Minibinder substitutions against a Pseudonocardia dehydratase

The binder covers a surface of a Pseudonocardia dehydratase where helices lie beside an exposed strand, with nonpolar side chains in the middle and several arginines to one side. The 81-residue minibinder meets this surface with its strands and loops.

Target sequence: MSGPLRVSGAADLEAAAGKTLGPSPWQTVGPARAEAFAAATGGRTSTGEVAQFLTLSLVPRLLNRVRTVENVRMGVNYGVDGVRFPAAVRVGARVRGRARIVEVKRLPGDAVQVVTRVTVDFEHSAEPACVADLVVRYYFDVEAPSSHAPS

Starting binder sequence: MRFAKLDGDKLAVGDLPELGISYMIIAREENGKKKYKILVFKYDEEDDDAILSVLYKTVETDDEDEVLKELAELIKEVLKQ

Predicted structure:
Amino acid sequence: MSGPLRVSGAADLEAAAGKTLGPSPWQTVGPARAEAFAAATGGRTSTGEVAQFLTLSLVPRLLNRVRTVENVRMGVNYGVDGVRFPAAVRVGARVRGRARIVEVKRLPGDAVQVVTRVTVDFEHSAEPACVADLVVRYYFDVEAPSSHAPS
Amino acid sequence: MRFAKLDGDKLAVGDLPELGISYMIIAREENGKKKYKILVFKYDEEDDDAILSVLYKTVETDDEDEVLKELAELIKEVLKQ
Repeated sequence: MSGPLRVSGAADLEAAAGKTLGPSPWQTVGPARAEAFAAATGGRTSTGEVAQFLTLSLVPRLLNRVRTVENVRMGVNYGVDGVRFPAAVRVGARVRGRARIVEVKRLPGDAVQVVTRVTVDFEHSAEPACVADLVVRYYFDVEAPSSHAPS
Repeated sequence: MRFAKLDGDKLAVGDLPELGISYMIIAREENGKKKYKILVFKYDEEDDDAILSVLYKTVETDDEDEVLKELAELIKEVLKQ
């Protein structure tokens, strides 16, 4: 199992754009997690389906399982766009994430805005449980000369 | 991590892997006031199937700094469990 792709700075993000990242390892959405989410949000636990917002709640961690952004001085969370839930997931199913960097935009003040589409797949389904576009602006540390040299 | 202004019915999600924390913020505008629902999830870094804690809070405010303060307090609370 390969580890997450490590990226640092705008050039790395631009080079990774358009590529499929992941998938993450499978994980189970079990009854304990579904019950904890329902208890916190005032929802019901008896439907046998995973709450749509529970599937969305997995997105940022699943993304970090397939990609790590390094040397970040500060990040600004701009929320998610394009959220949809094409297929329902039953409690007990295994899910995993895959991602694609769909936009990298260099902005004034050395900000790098990144839009990453995260897809939550589940077992035995051609359609995902959740798709969301995460929008973050990164401000990277000022770096010394490249660290990519082998020695 | 800071937040940009969240308008209308917007969602934000984030992960703080160094703490084993994920969070969700749901922003809505109701009756001319912004209402934020904040969820914090404490994960077991060693067991992806486990959830250690889920905390939830609602904040009505026009001040996003208050939302960030409340998120930070909820994270602190979950880390003490």

All structures and outcomes described here are predicted by a model, and none is measured. Each trial changes binder residues in the baseline, meaning the best design so far, and is compared with it.

Trial 1. With Ala12→Phe and Tyr56→His, the modelled interface improves. Alanine only grazes the target strand, whereas the phenylalanine ring lies against its Asn77, Tyr78 and Gly79, plausibly using the room that glycine leaves. Histidine keeps tyrosine's contact with target Ala40 and adds a hydrogen bond to its backbone. Either substitution could be responsible, and both enter the baseline.

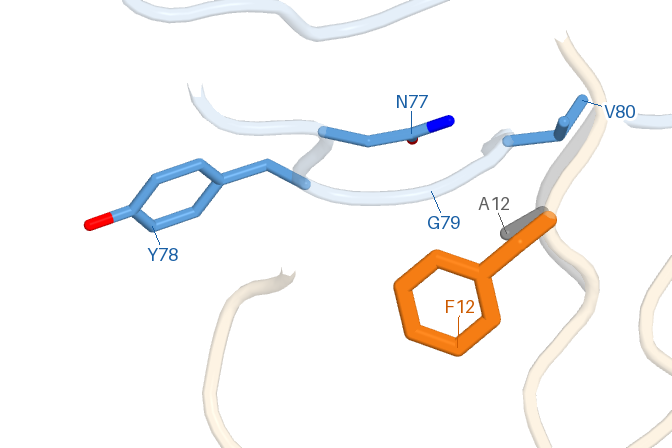
Ala12→Phe beside target Asn77, Tyr78 and Gly79, with the old side chain gray, the new one orange and target residues blue. In every panel, a dashed line is a polar contact in that particular model; some don't hold up in repeat predictions, and the text doesn't count them.

Trial 2. Gly14→Pro with Glu45→Met is predicted to be severely damaging. In the baseline, the glycine sits in strand 2 near target Pro60, and the loop glutamate has no lasting partner. The model cannot place the variant reliably. Proline may distort the strand, since it restricts the backbone and removes an amide hydrogen.

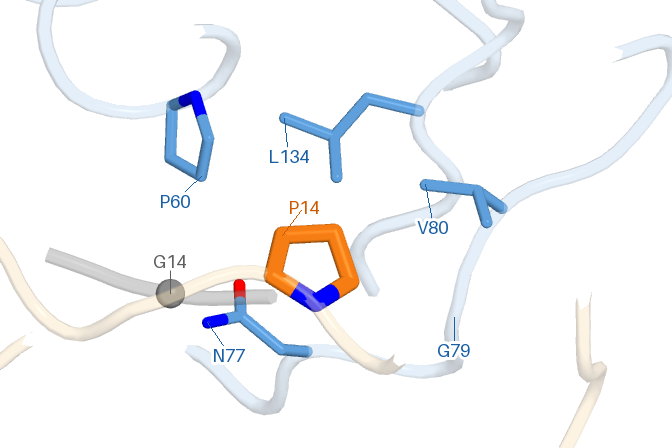
Gly14→Pro with target Pro60, Asn77, Val80 and Leu134.

Trial 3. Met1→Phe and Tyr23→Leu come out far behind in the prediction. The binder's first residue only brushes the target in either form. In strand 3, leucine cannot reproduce tyrosine's hydrogen bond to target Asn77, which may contribute, although the contacts do not readily explain so large a drop.

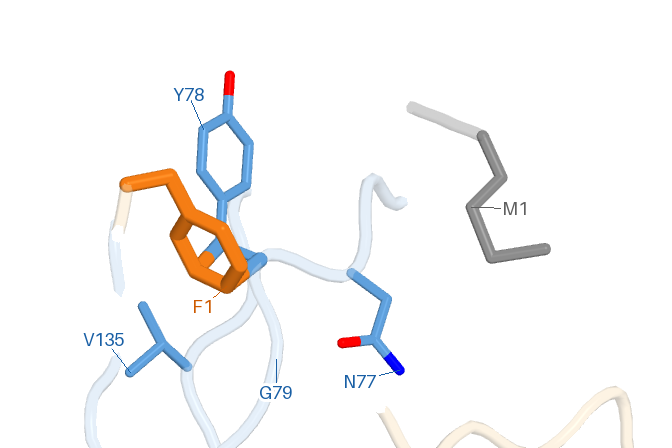
Met1→Phe near target Asn77, Tyr78 and Gly79, with the old binder overlaid on the new pose.

Trial 4. Phe41→Trp and Val54→Phe are predicted to be advantageous together. In strand 4, tryptophan stays against target Ser57 but gives up target Phe37. The new ring in strand 5 reaches that phenylalanine while keeping valine's contacts with target Ala36 and Ala40. The larger pair probably covers these helices more fully, and both are carried forward.

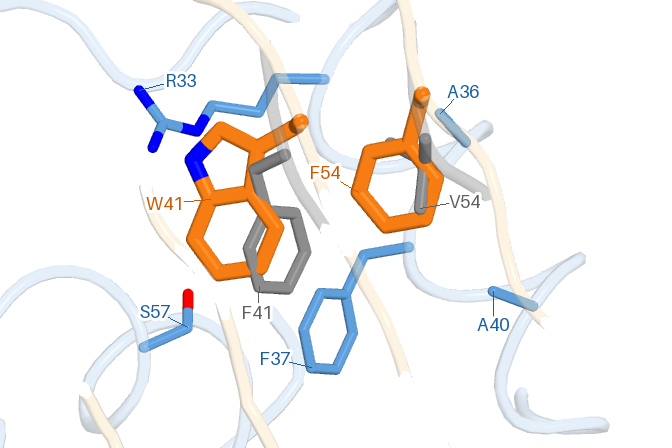
Val54→Phe and Phe41→Trp with target Ala36, Phe37, Ala40 and Ser57.

Trial 5. After Asp49→Ser and Ile51→Ala, the modelled interface deteriorates. Aspartate touches target Gln27 and hydrogen-bonds to the backbone of target Thr28, while isoleucine rests against target Arg33. Neither smaller replacement holds a steady contact, suggesting a more loosely attached binder loop.

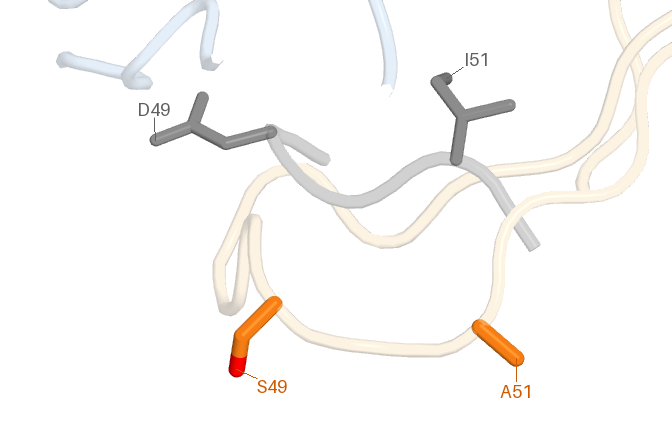
Asp49→Ser and Ile51→Ala, with the old binder overlaid on the new pose.

Trial 6. Leu11→Met and Phe12→Met are predicted to be tolerated, leaving the result about level. The first methionine keeps target Phe53 and the backbone hydrogen bond to target Val80, while its side chain trades that valine for target Leu56. The second retains only target Asn77. Flexible nonpolar chains seem adequate in strand 2, but the baseline stays.

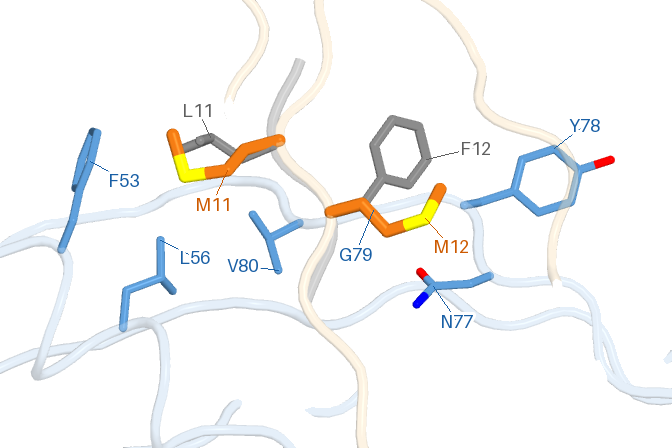
Leu11→Met and Phe12→Met with target Phe53, Leu56, Asn77 and Val80.

Trial 7. Phe54→Pro with His56→Phe makes the design less likely to bind, by the model. Proline still meets target Ala36 and Ala40 but misses target Phe37, and it may also disturb strand 5. Either ring at binder position 56 touches target Ala40, so proline is the more plausible cause.

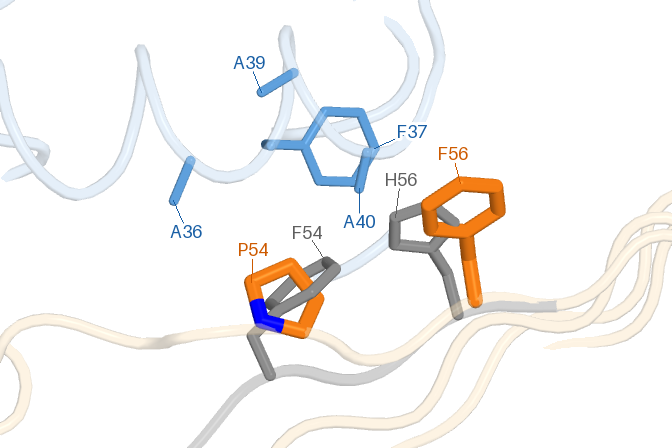
Phe54→Pro and His56→Phe beside target Ala36, Phe37 and Ala40.

Trial 8. The pair Pro17→Glu and Ile26→Glu comes out behind in the prediction. Binder position 17 stays at the fringe, near target Asn64. At binder position 26, glutamate takes over isoleucine's contact with target Phe53, and holding a charge against that nonpolar ring is probably costly.

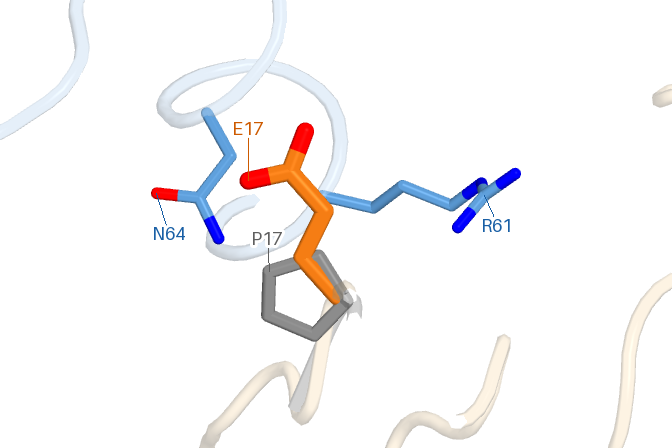
Pro17→Glu near target Arg61 and Asn64.

Trial 9. With Leu11→Arg and Asp49→Tyr, the modelled interface deteriorates sharply. Arginine brings a charge against target Phe53 and Leu56, and loses leucine's packing and backbone hydrogen bond with target Val80. Tyrosine exchanges the hydrogen bond to target Thr28 for one to target Arg65. Charge in a nonpolar patch is a likely problem, though it is not tested alone.

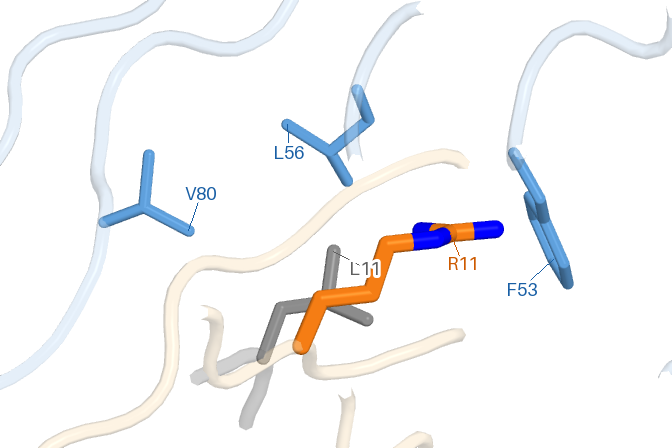
Leu11→Arg among target Phe53, Leu56 and Val80.

Trial 10. Tyr23→Met with Ile26→Glu is predicted to be damaging. Methionine drops the hydrogen bond to target Asn77, and glutamate again lies against target Phe53. Two setbacks sharing this glutamate suggest that the position needs a nonpolar residue, although each includes another substitution.

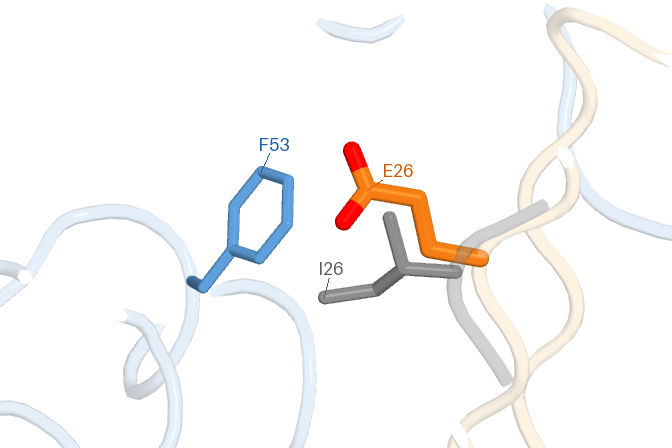
Ile26→Glu next to target Phe53.

Trial 11. Val13→Phe and Trp41→Phe leave the design much less likely to bind, by the model. Valine fits against target Pro60 and Leu134; its replacement meets target Leu56, Pro60 and Val80, and the binder shifts. The restored binder Phe41 only skims target Arg33 and Phe37, losing target Ser57. Since earlier baselines accommodate that phenylalanine, crowding at binder position 13 is the likelier explanation.

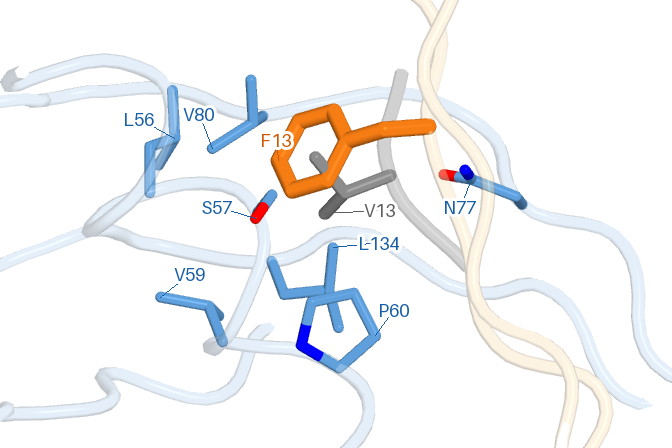
Val13→Phe among target Leu56, Pro60, Val80 and Leu134.

Trial 12. Asp9→Tyr and Asp49→Ser come out ahead in the prediction. Tyrosine reaches target Phe53 from a previously idle position in strand 2, and serine, unlike in trial 5, preserves the hydrogen bond to target Thr28. Binder Met1 loses contacts with the target strand, while binder Arg2 gains a salt bridge to target Asp81 and a hydrogen bond to the backbone of target Tyr78. The added aromatic packing may help, and both substitutions join the baseline.

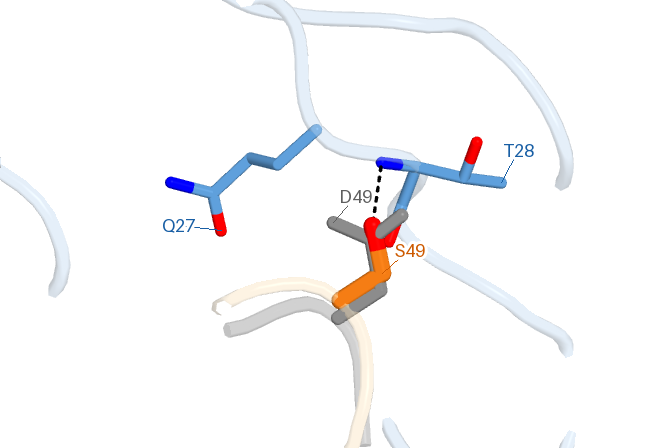
Asp49→Ser beside target Gln27 and Thr28.

Trial 13. Together, Asp15→Val, Tyr43→Asp and Asp48→Gln are predicted to be highly damaging. Valine keeps target Pro60 but forfeits a salt bridge to target Arg61 and a hydrogen bond to target Asn64. Glutamine loses the bridges to target Arg61 and Arg65. The new aspartate touches target Arg61, as tyrosine does, without forming a bridge. This polar patch is probably left short of partners.

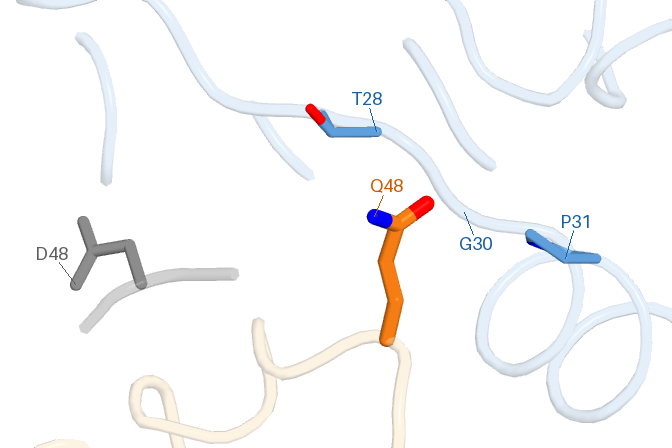
Asp48→Gln near target Thr28, Gly30 and Pro31, with the old binder overlaid on the new pose.

Trial 14. Given Leu39→Phe and Asp48→Glu, the modelled interface deteriorates. Phenylalanine keeps leucine's contacts with target Ala40 and Thr41 but loses target Phe37. Glutamate preserves the salt bridges to target Arg61 and Arg65 while leaving target Gln27. Binder Arg2 also loses its polar contacts, so the larger side chains may seat the binder less well.

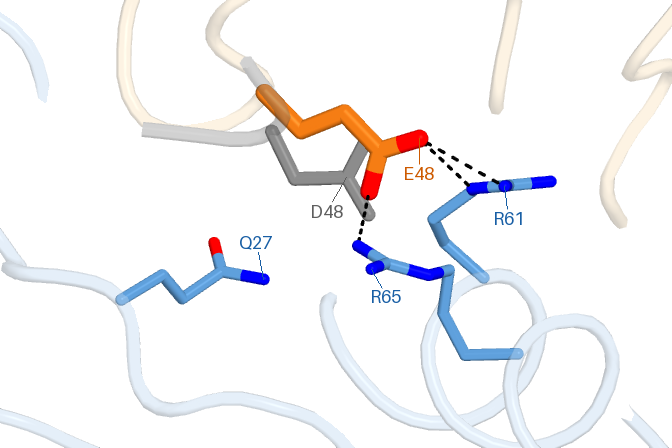
Asp48→Glu with target Gln27, Arg61 and Arg65.

Trial 15. Arg2→Lys and Asp15→Glu come out behind in the prediction. Lysine still leans on target Tyr78 but lacks arginine's hydrogen bond there and its salt bridge to target Asp81. Glutamate reproduces aspartate's contacts, which points tentatively to the loss of arginine's broad, hydrogen-bonding tip.

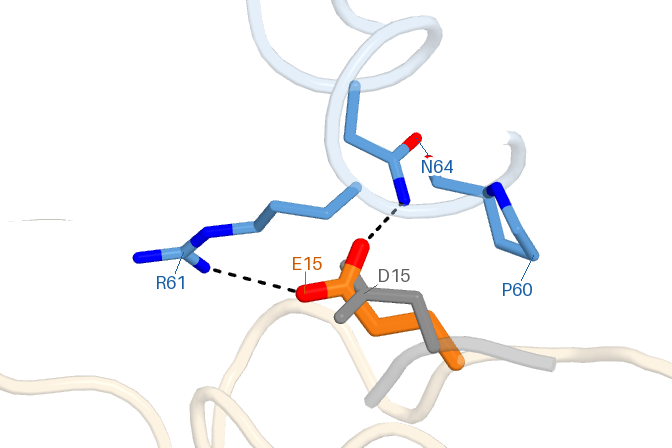
Asp15→Glu with target Pro60, Arg61 and Asn64.

Trial 16. With Ala4→Ser and Val13→Lys, the design is far less likely to bind, by the model. Alanine originally contacts target Val80, and valine target Leu56 and Pro60. No dependable arrangement emerges for the variant. Both substitutions add polarity at nonpolar sites, and burying a long, charged lysine is probably the greater burden.

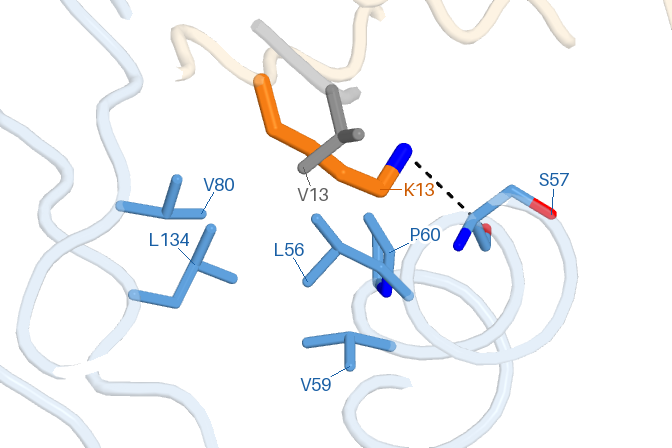
Val13→Lys with target Leu56, Pro60, Val80 and Leu134.

Trial 17. Met24→Ile, Asp48→Asn and Leu68→Glu are predicted to be advantageous as a set. Isoleucine, whose branching generally suits strands, keeps target Phe37, Phe53 and Ser57 while releasing target Leu56. Asparagine replaces the salt bridges to target Arg61 and Arg65 with hydrogen bonds. Position 68, in the binder's helix, has no steady target partner either way, and binder Tyr23 loses its bond to target Asn77. The contacts do not clearly explain the gain; all three substitutions are kept.

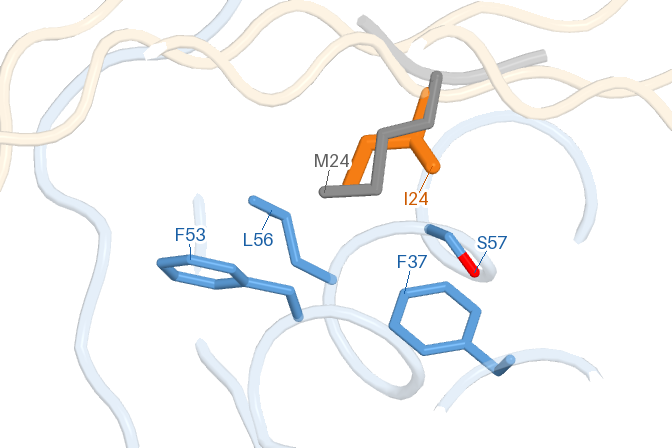
Met24→Ile among target Phe37, Phe53, Leu56 and Ser57.

The best design combines the substitutions of trials 1, 4, 12 and 17. It comes out far ahead of the start in the prediction, with a confidently modelled interface.

Final binder sequence: MRFAKLDGYKLFVGDLPELGISYIIIAREENGKKKYKILVWKYDEEDNSAILSFLHKTVETDDEDEVEKELAELIKEVLKQ

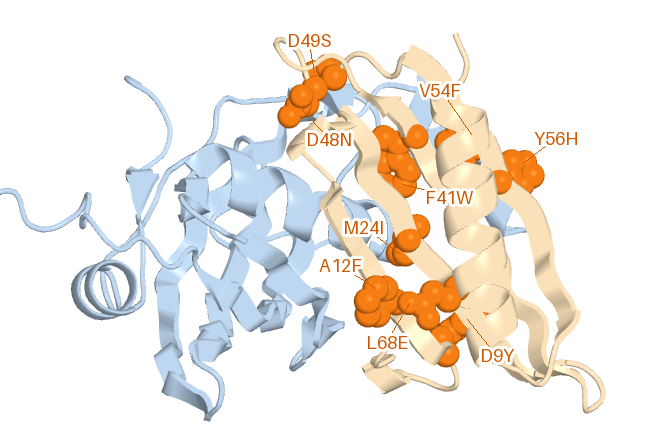
The final complex, with the target pale blue, the binder pale orange and side chains that differ from the start as orange spheres.

The predictions favor a nonpolar binder face over the target's helices. Binder Tyr9, Leu11, Ile24 and Ile26 surround target Phe53, and the compact binder Val13 fits against target Leu56 and Pro60 while hydrogen-bonding through its backbone to target Asn77. Binder Leu39, Phe54 and His56 cover the target helix around Phe37 and Ala40, and binder Trp41 meets target Ser57. Along the target strand, binder position 12 suits a large nonpolar residue such as phenylalanine or methionine.

Around this core, the predictions favor specific polar partners: binder Arg2 for target Tyr78 and Asp81, binder Asp15 for target Arg61 and Asn64, and a short asparagine or aspartate at binder position 48 for target Arg61 and Arg65. In the binder, they disfavor charge at positions 11, 13 and 26, bulk at 13, proline at strand positions 14 and 54, and removal of the partners for the target's arginines. Because every trial combines substitutions, these preferences for single positions remain inferences.